The target is a HEPN AbiU2-like domain-containing protein from Pseudomonadota.

Target sequence: MQAMNLGAVDPFIADLEERLLRRLIEEERTPLPDALFVSAQSQMWIFAAYELLRTWRQRASDMIKWHDNSGLEIKLRALEEDQGYRHFGRAYRASQIKKVIEDPSMIPRIRDDLRRVHILFGRLEALRVSLAKHEVRGRIGSVALAPGYGRINQWCGALDYELENGRYSMGYVNRREIADDIRGLLTMDELPTGEELASFDEYMKGPPHDLLD

Starting minibinder sequence: MQEVLDIFEELKKKNPDYAELLTPFEMFFIMLYEIFFEDDDFDGADLTEEEFIALWKSFLQTFANH

A model of the two together, with the target as the first chain:
Amino acid sequence: MQAMNLGAVDPFIADLEERLLRRLIEEERTPLPDALFVSAQSQMWIFAAYELLRTWRQRASDMIKWHDNSGLEIKLRALEEDQGYRHFGRAYRASQIKKVIEDPSMIPRIRDDLRRVHILFGRLEALRVSLAKHEVRGRIGSVALAPGYGRINQWCGALDYELENGRYSMGYVNRREIADDIRGLLTMDELPTGEELASFDEYMKGPPHDLLD
Amino acid sequence: MQEVLDIFEELKKKNPDYAELLTPFEMFFIMLYEIFFEDDDFDGADLTEEEFIALWKSFLQTFANH
């Protein structure tokens, strides 16, 4: 469901990105109004992607935690006995817990899915942080449209944003790469190894400070 | 919630060419709003309802300024 909704917007923004690149090439200067419009659309798509994925990750992690500490049945009973409160939300949560209790094989699948998204979420979170530095300091998830619009990628027109880690560039990332990574989750047959996850985590810390000086 | 939905519909009427872009964003707004503020078991929202509404209004306003 969530991947389908992100996929519905992606082609429209991709078309805007391609048109932006075409105009840059033809006019040999940045078409600023187009770049600002693409920036606004990209930032909001990234916000939605980040928040939806973060929400899913939290719920998945909670389900695993309740399973691992033998808390699923206790949580289910508490939700079912509390009829004087928010019935609709409690009924939905109770339904999800029942599914996991009745089919414990869902837990290994949820663990696998968390591993599948780990690298993608790390990149998406870094991109969100980079975007926040282009706005007035505020709450996470705010969209700032006054700062710069990023650098127009020469291959696709998406806006490249420098990944933020201290005072040094860790490379660039754009919305198109994130969108492609999300599409890739739907077809990912092999899980990242523990070594691959650890290597990614170390890369995201950045080079040792002494090496960069 | 309904205030932002009304703005979406107003923009679609004034800008029919953008309706295909605005509709998926409206779906994002609805889904995130329901997750953040109507789901009792979600406690990870970083924004108040007022801040979330303001964010989407700001997006729609700057979108329309293009």

All structures and effects on binding described here are computed, not measured.

Binder T48 sits in a loop and makes no steady contact with the target. True or false: T48Q would cost the binder some of its predicted binding? True, and the starting design remains the current lead. The mutant cannot be placed reliably on the target, and the contacts do not explain why.

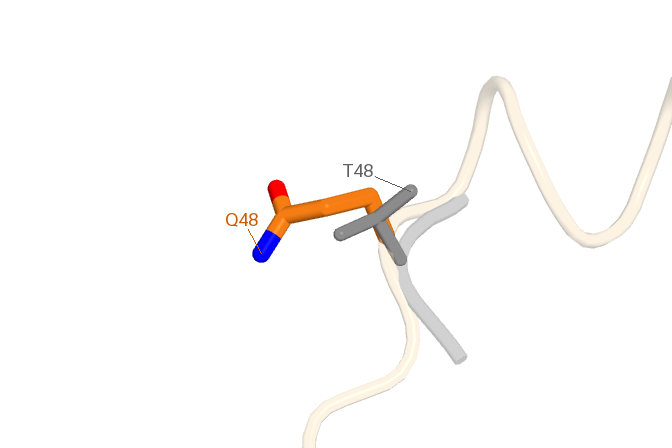
T48Q overlaid on the lead's pose, with the old side chain gray and the new one orange; target residues, otherwise blue, are too distant to appear. The close-ups each come from a single predicted structure, whose polar contacts are dashed; the description keeps to bonds found in a majority of the models.

Would you say that T48D, a negative charge at the same site, pushes predicted affinity up or down? Down, again with no dependable pose. Since both replacements fare worse, threonine may help shape the binder's own loop.

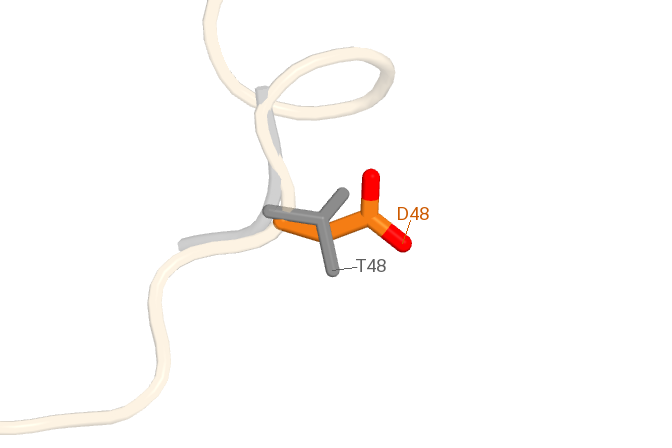
T48D overlaid on the lead's pose, with no target residue near enough to draw.

Binder F25, in helix 2, rests against target V9, Q41 and M44, while the terminal H66 touches target F37. In what direction, if any, would F25L with H66V move binding? Downward, by prediction, leaving the pose uncertain. Smaller side chains may cover these patches less well, though either substitution could be responsible.

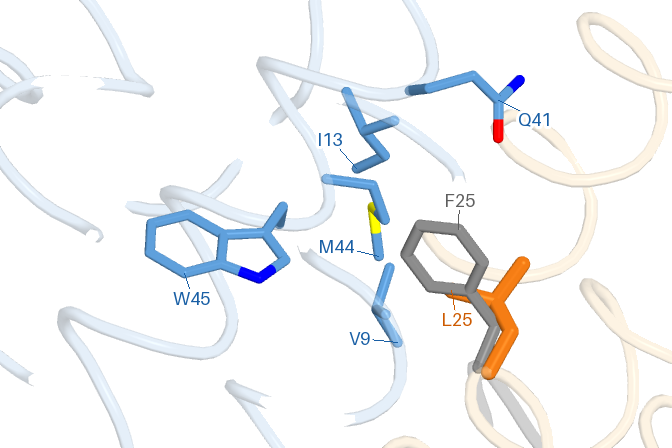
F25L superimposed on the lead, among target V9, I13, Q41, M44 and W45.

Binder E20, in helix 2, lies against target F12, and loop residue D40 has no steady partner. Is it true that E20I with D40Y would cost binding? Yes, and the predicted loss is large. No clear pose emerges to show which substitution matters.

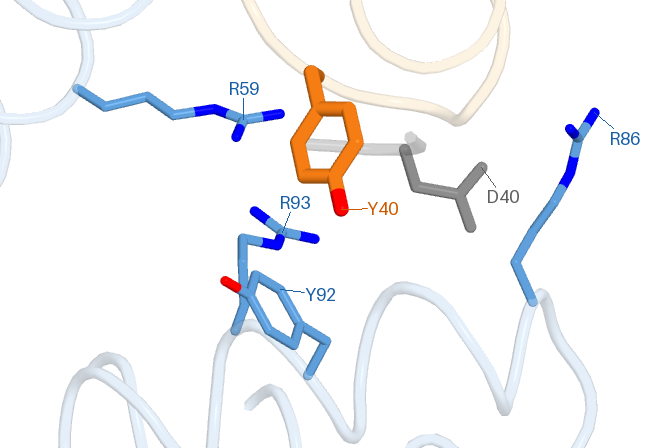
D40Y superimposed on the lead, near target R59, R86, Y92 and R93.

In the binder's loop, F42 meets target T55 and Q58, and A45 grazes target R54. Do you expect F42N with A45E to raise or lower affinity? The prediction is lower, with no reliable placement. Losing the aromatic ring may outweigh any attraction between the new glutamate and target R54.

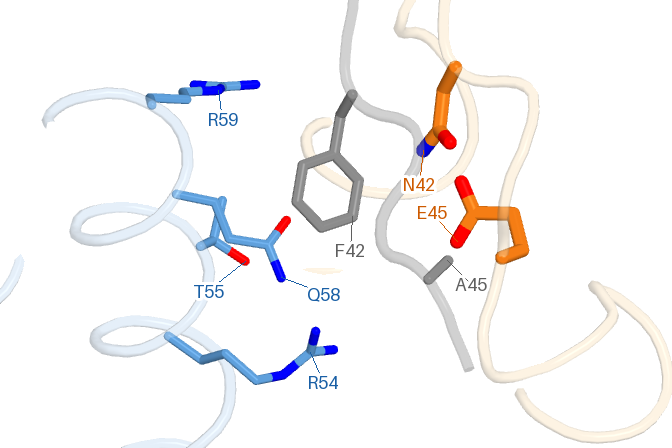
F42N and A45E overlaid on the lead's pose, beside target R54, T55, Q58 and R59.

Binder L55, in helix 3, touches target F47, and F25 still faces target V9, Q41 and M44. Which way, if any, would F25W with L55K move binding? Sharply upward in the prediction, making this mutant the current lead. W25 lies against target V9, M44 and W45 and hydrogen-bonds to Q41. K55 contacts target M44 and F47 and forms a salt bridge with E135. Both side chains combine a nonpolar surface with a polar group, which plausibly suits this mixed patch, but their contributions are not separated here.

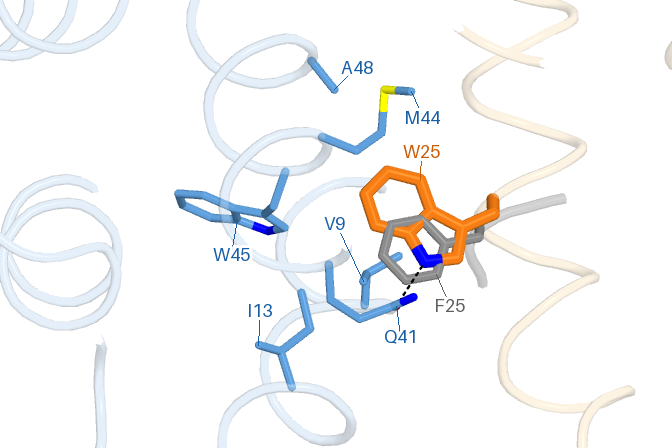
F25W among target V9, I13, Q41, M44, W45 and A48.

True or false: F42H, changing the binder ring that rests on target T55 and Q58, would weaken binding? False; predicted binding is about the same, and the lead is kept. H42 touches and hydrogen-bonds to target T55. Binder D46 loses both a salt bridge with target R128 and an unfavorable approach to target E51, so gains and losses may cancel.

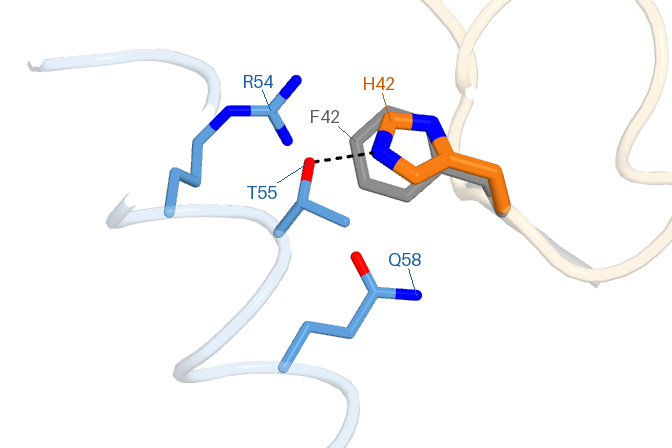
F42H beside target R54, T55 and Q58.

Binder L32, in helix 2, nestles against target A48, E51 and L52, and F52, in helix 3, meets target F47. What is your view of L32F with F52Y: affinity up or down? Far down, as computed, with no trustworthy pose. Both substitutions add bulk, and either might crowd a close fit.

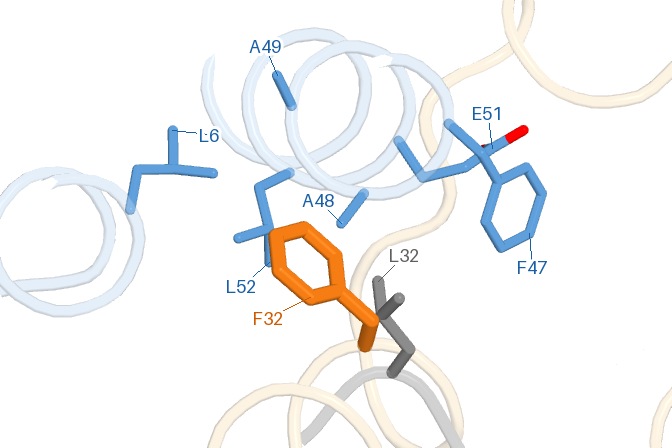
L32F superimposed on the lead, near target L6, F47, A48, E51 and L52.

Binder W25 contacts target V9, Q41, M44 and W45, and W56, in helix 3, also touches target M44. Where would W25F with W56F take binding? Steeply downward in the prediction, and the pose becomes uncertain. Phenylalanine is smaller and cannot supply the hydrogen bond to target Q41, though the change at 56 may matter too.

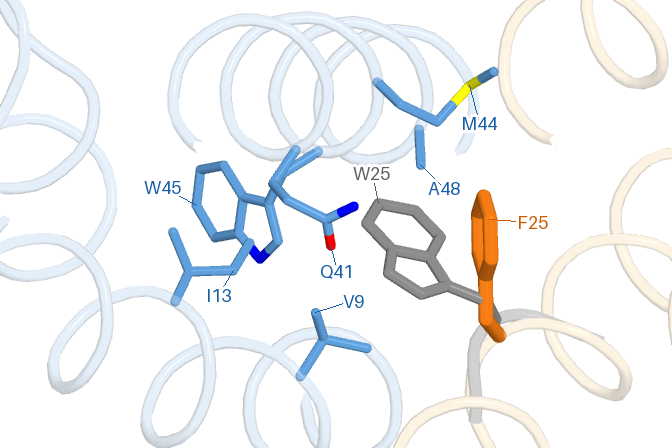
W25F overlaid on the lead's pose, among target V9, Q41, M44 and W45.

Binder I35, in helix 2, leans on target T55, as W56 does on target M44. True or false: I35G with W56L would sacrifice binding? True, the predicted loss is large, and no convincing pose remains. Both substitutions remove packing surface, and glycine may also loosen the helix.

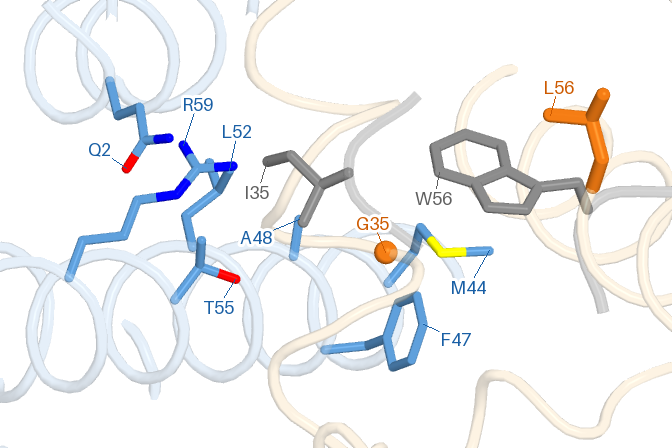
I35G and W56L superimposed on the lead, with target M44, F47, L52 and T55.

Binder G44, in the loop, hydrogen-bonds through its backbone to target R54, while K55 contacts target M44, F47 and E135. Would you judge that G44D with K55L pushes affinity up or down? Neither, the prediction suggests, so the lead stands. D44 keeps the backbone bond and adds a salt bridge to target R54. L55 touches target M44, V143, A144 and L145, and binder E51 pairs with target R137, but the bridges to target E135 and R128 disappear. Lysine at 55 thus seems replaceable, at least alongside D44.

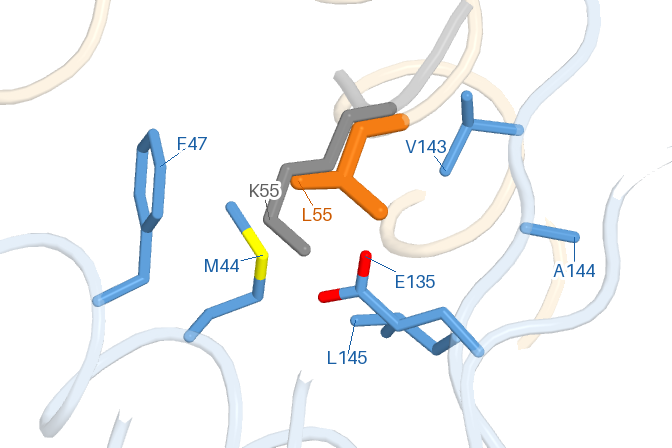
K55L near target M44, F47, E135, V143, A144 and L145.

Along binder helix 3, K55 reaches target M44, F47 and E135, and F63 meets target F37 and Q41. In what direction, if any, would K55W with F63Y shift binding? Downward, by prediction. Y63 adds a hydrogen bond to target Q41, but W55 only brushes target M44, and binder F52 loses target F47, among other lapsed contacts. The bulky tryptophan may disturb the helix's fit.

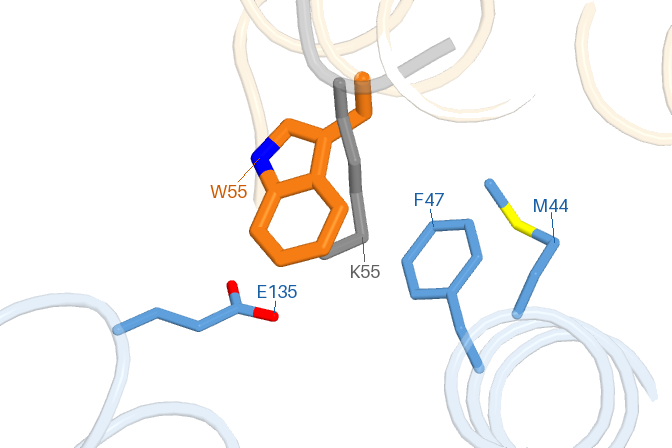
K55W beside target M44, F47 and E135.

Binder M31, in helix 2, touches target Q2, N5 and L52. Is it true that M31E would cost binding? No; predicted binding improves, and E31 joins W25 and K55 in the current lead. The glutamate still touches target Q2 and L52 and now hydrogen-bonds to N5, while binder E38 gains a backbone hydrogen bond to target H87. A hydrogen-bond acceptor probably suits this amide-bearing patch.

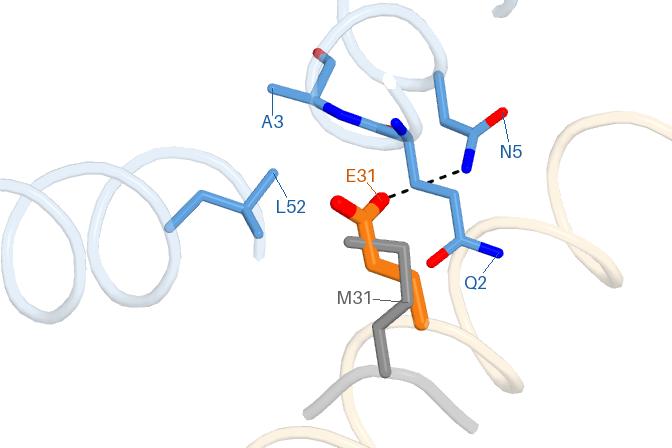
M31E near target Q2, A3, N5 and L52.

Binder loop residue D41 now forms salt bridges with target K75, R90 and R93, and F63 rests on target F37 and Q41. Do you think D41G with F63G sends affinity up or down? Far down, as modelled, with no settled pose. Lost charge pairing, lost aromatic packing and a floppier backbone could all contribute.

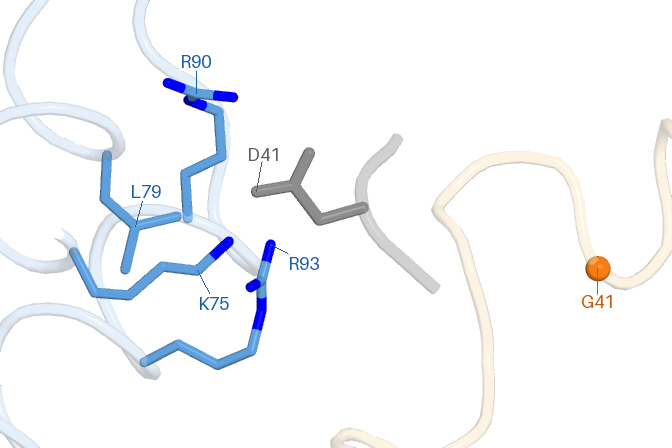
D41G overlaid on the lead's pose, facing target K75, L79, R90 and R93.

Binder F42 covers target T55 and Q58, and F63 covers target F37 and Q41. How, if at all, would F42L with F63M move binding? The predicted move is downward. L42 touches target T55 and R59, M63 keeps only target F37, and binder H66 loses a hydrogen bond to target D34. A flat ring may fit better at one or both sites.

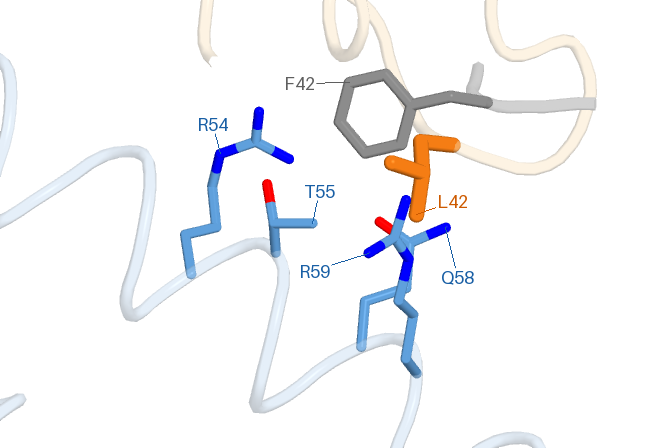
F42L beside target R54, T55, Q58 and R59.

Binder F28, in helix 2, contacts target N5, L6, A48 and L52, and D40 now has a salt bridge to target R90. True or false: F28I with D40P would cost some binding? False; predicted binding rises, and this mutant becomes the current lead. I28 keeps only target N5 and L6, and P40 has no steady partner. Binder L32 gains contact with target E51, while E38 loses its bond to target H87. These contacts do not readily explain the gain; proline may stiffen the loop, or isoleucine may let the helix settle.

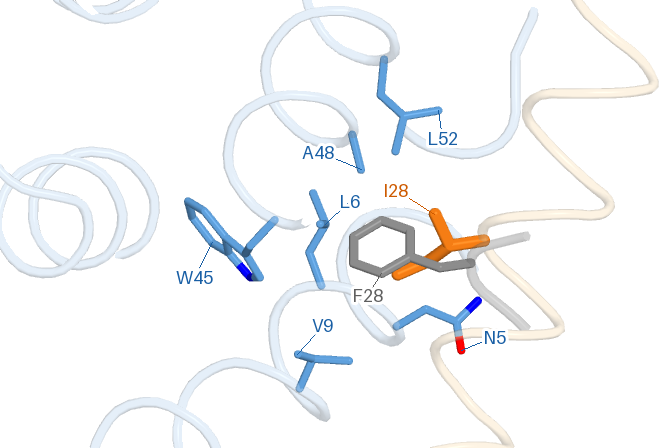
F28I among target N5, L6, V9, W45, A48 and L52.

That mutant is the best of the series, carrying F25W, F28I, M31E, D40P and L55K. Its predicted binding is far better than the start's, and its interface is modelled with confidence.

Final sequence: MQEVLDIFEELKKKNPDYAELLTPWEMIFIELYEIFFEDPDFDGADLTEEEFIAKWKSFLQTFANH

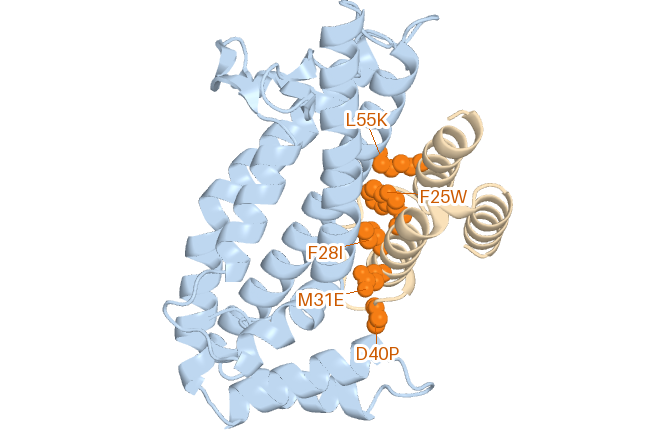
The final complex, with the target pale blue, the binder pale orange and side chains that differ from the start as orange spheres.

Against this target, the predictions favor a nonpolar core with well-placed polar groups. On binder helix 2, that means tryptophan at 25 against target V9, Q41, M44 and W45, aliphatic residues at 28, 32 and 35, and glutamate at 31 beside target Q2, the only gain traced to a single substitution. On helix 3, aromatics at 52, 56, 59 and 63 cover target F47, M44 and F37, while 55 takes lysine, or leucine alongside D44.

In the binder's loop, the predictions favor aspartates at 39, 41 and 46 facing target arginines, phenylalanine or histidine at 42, threonine at 48, and proline at 40 in company with I28. They disfavor glutamine or aspartate at 48. Judging from paired substitutions, they also argue against shrinking 25, 56 or 63, adding aromatic bulk at 32 or 55, and stripping 35 or 41 down to glycine.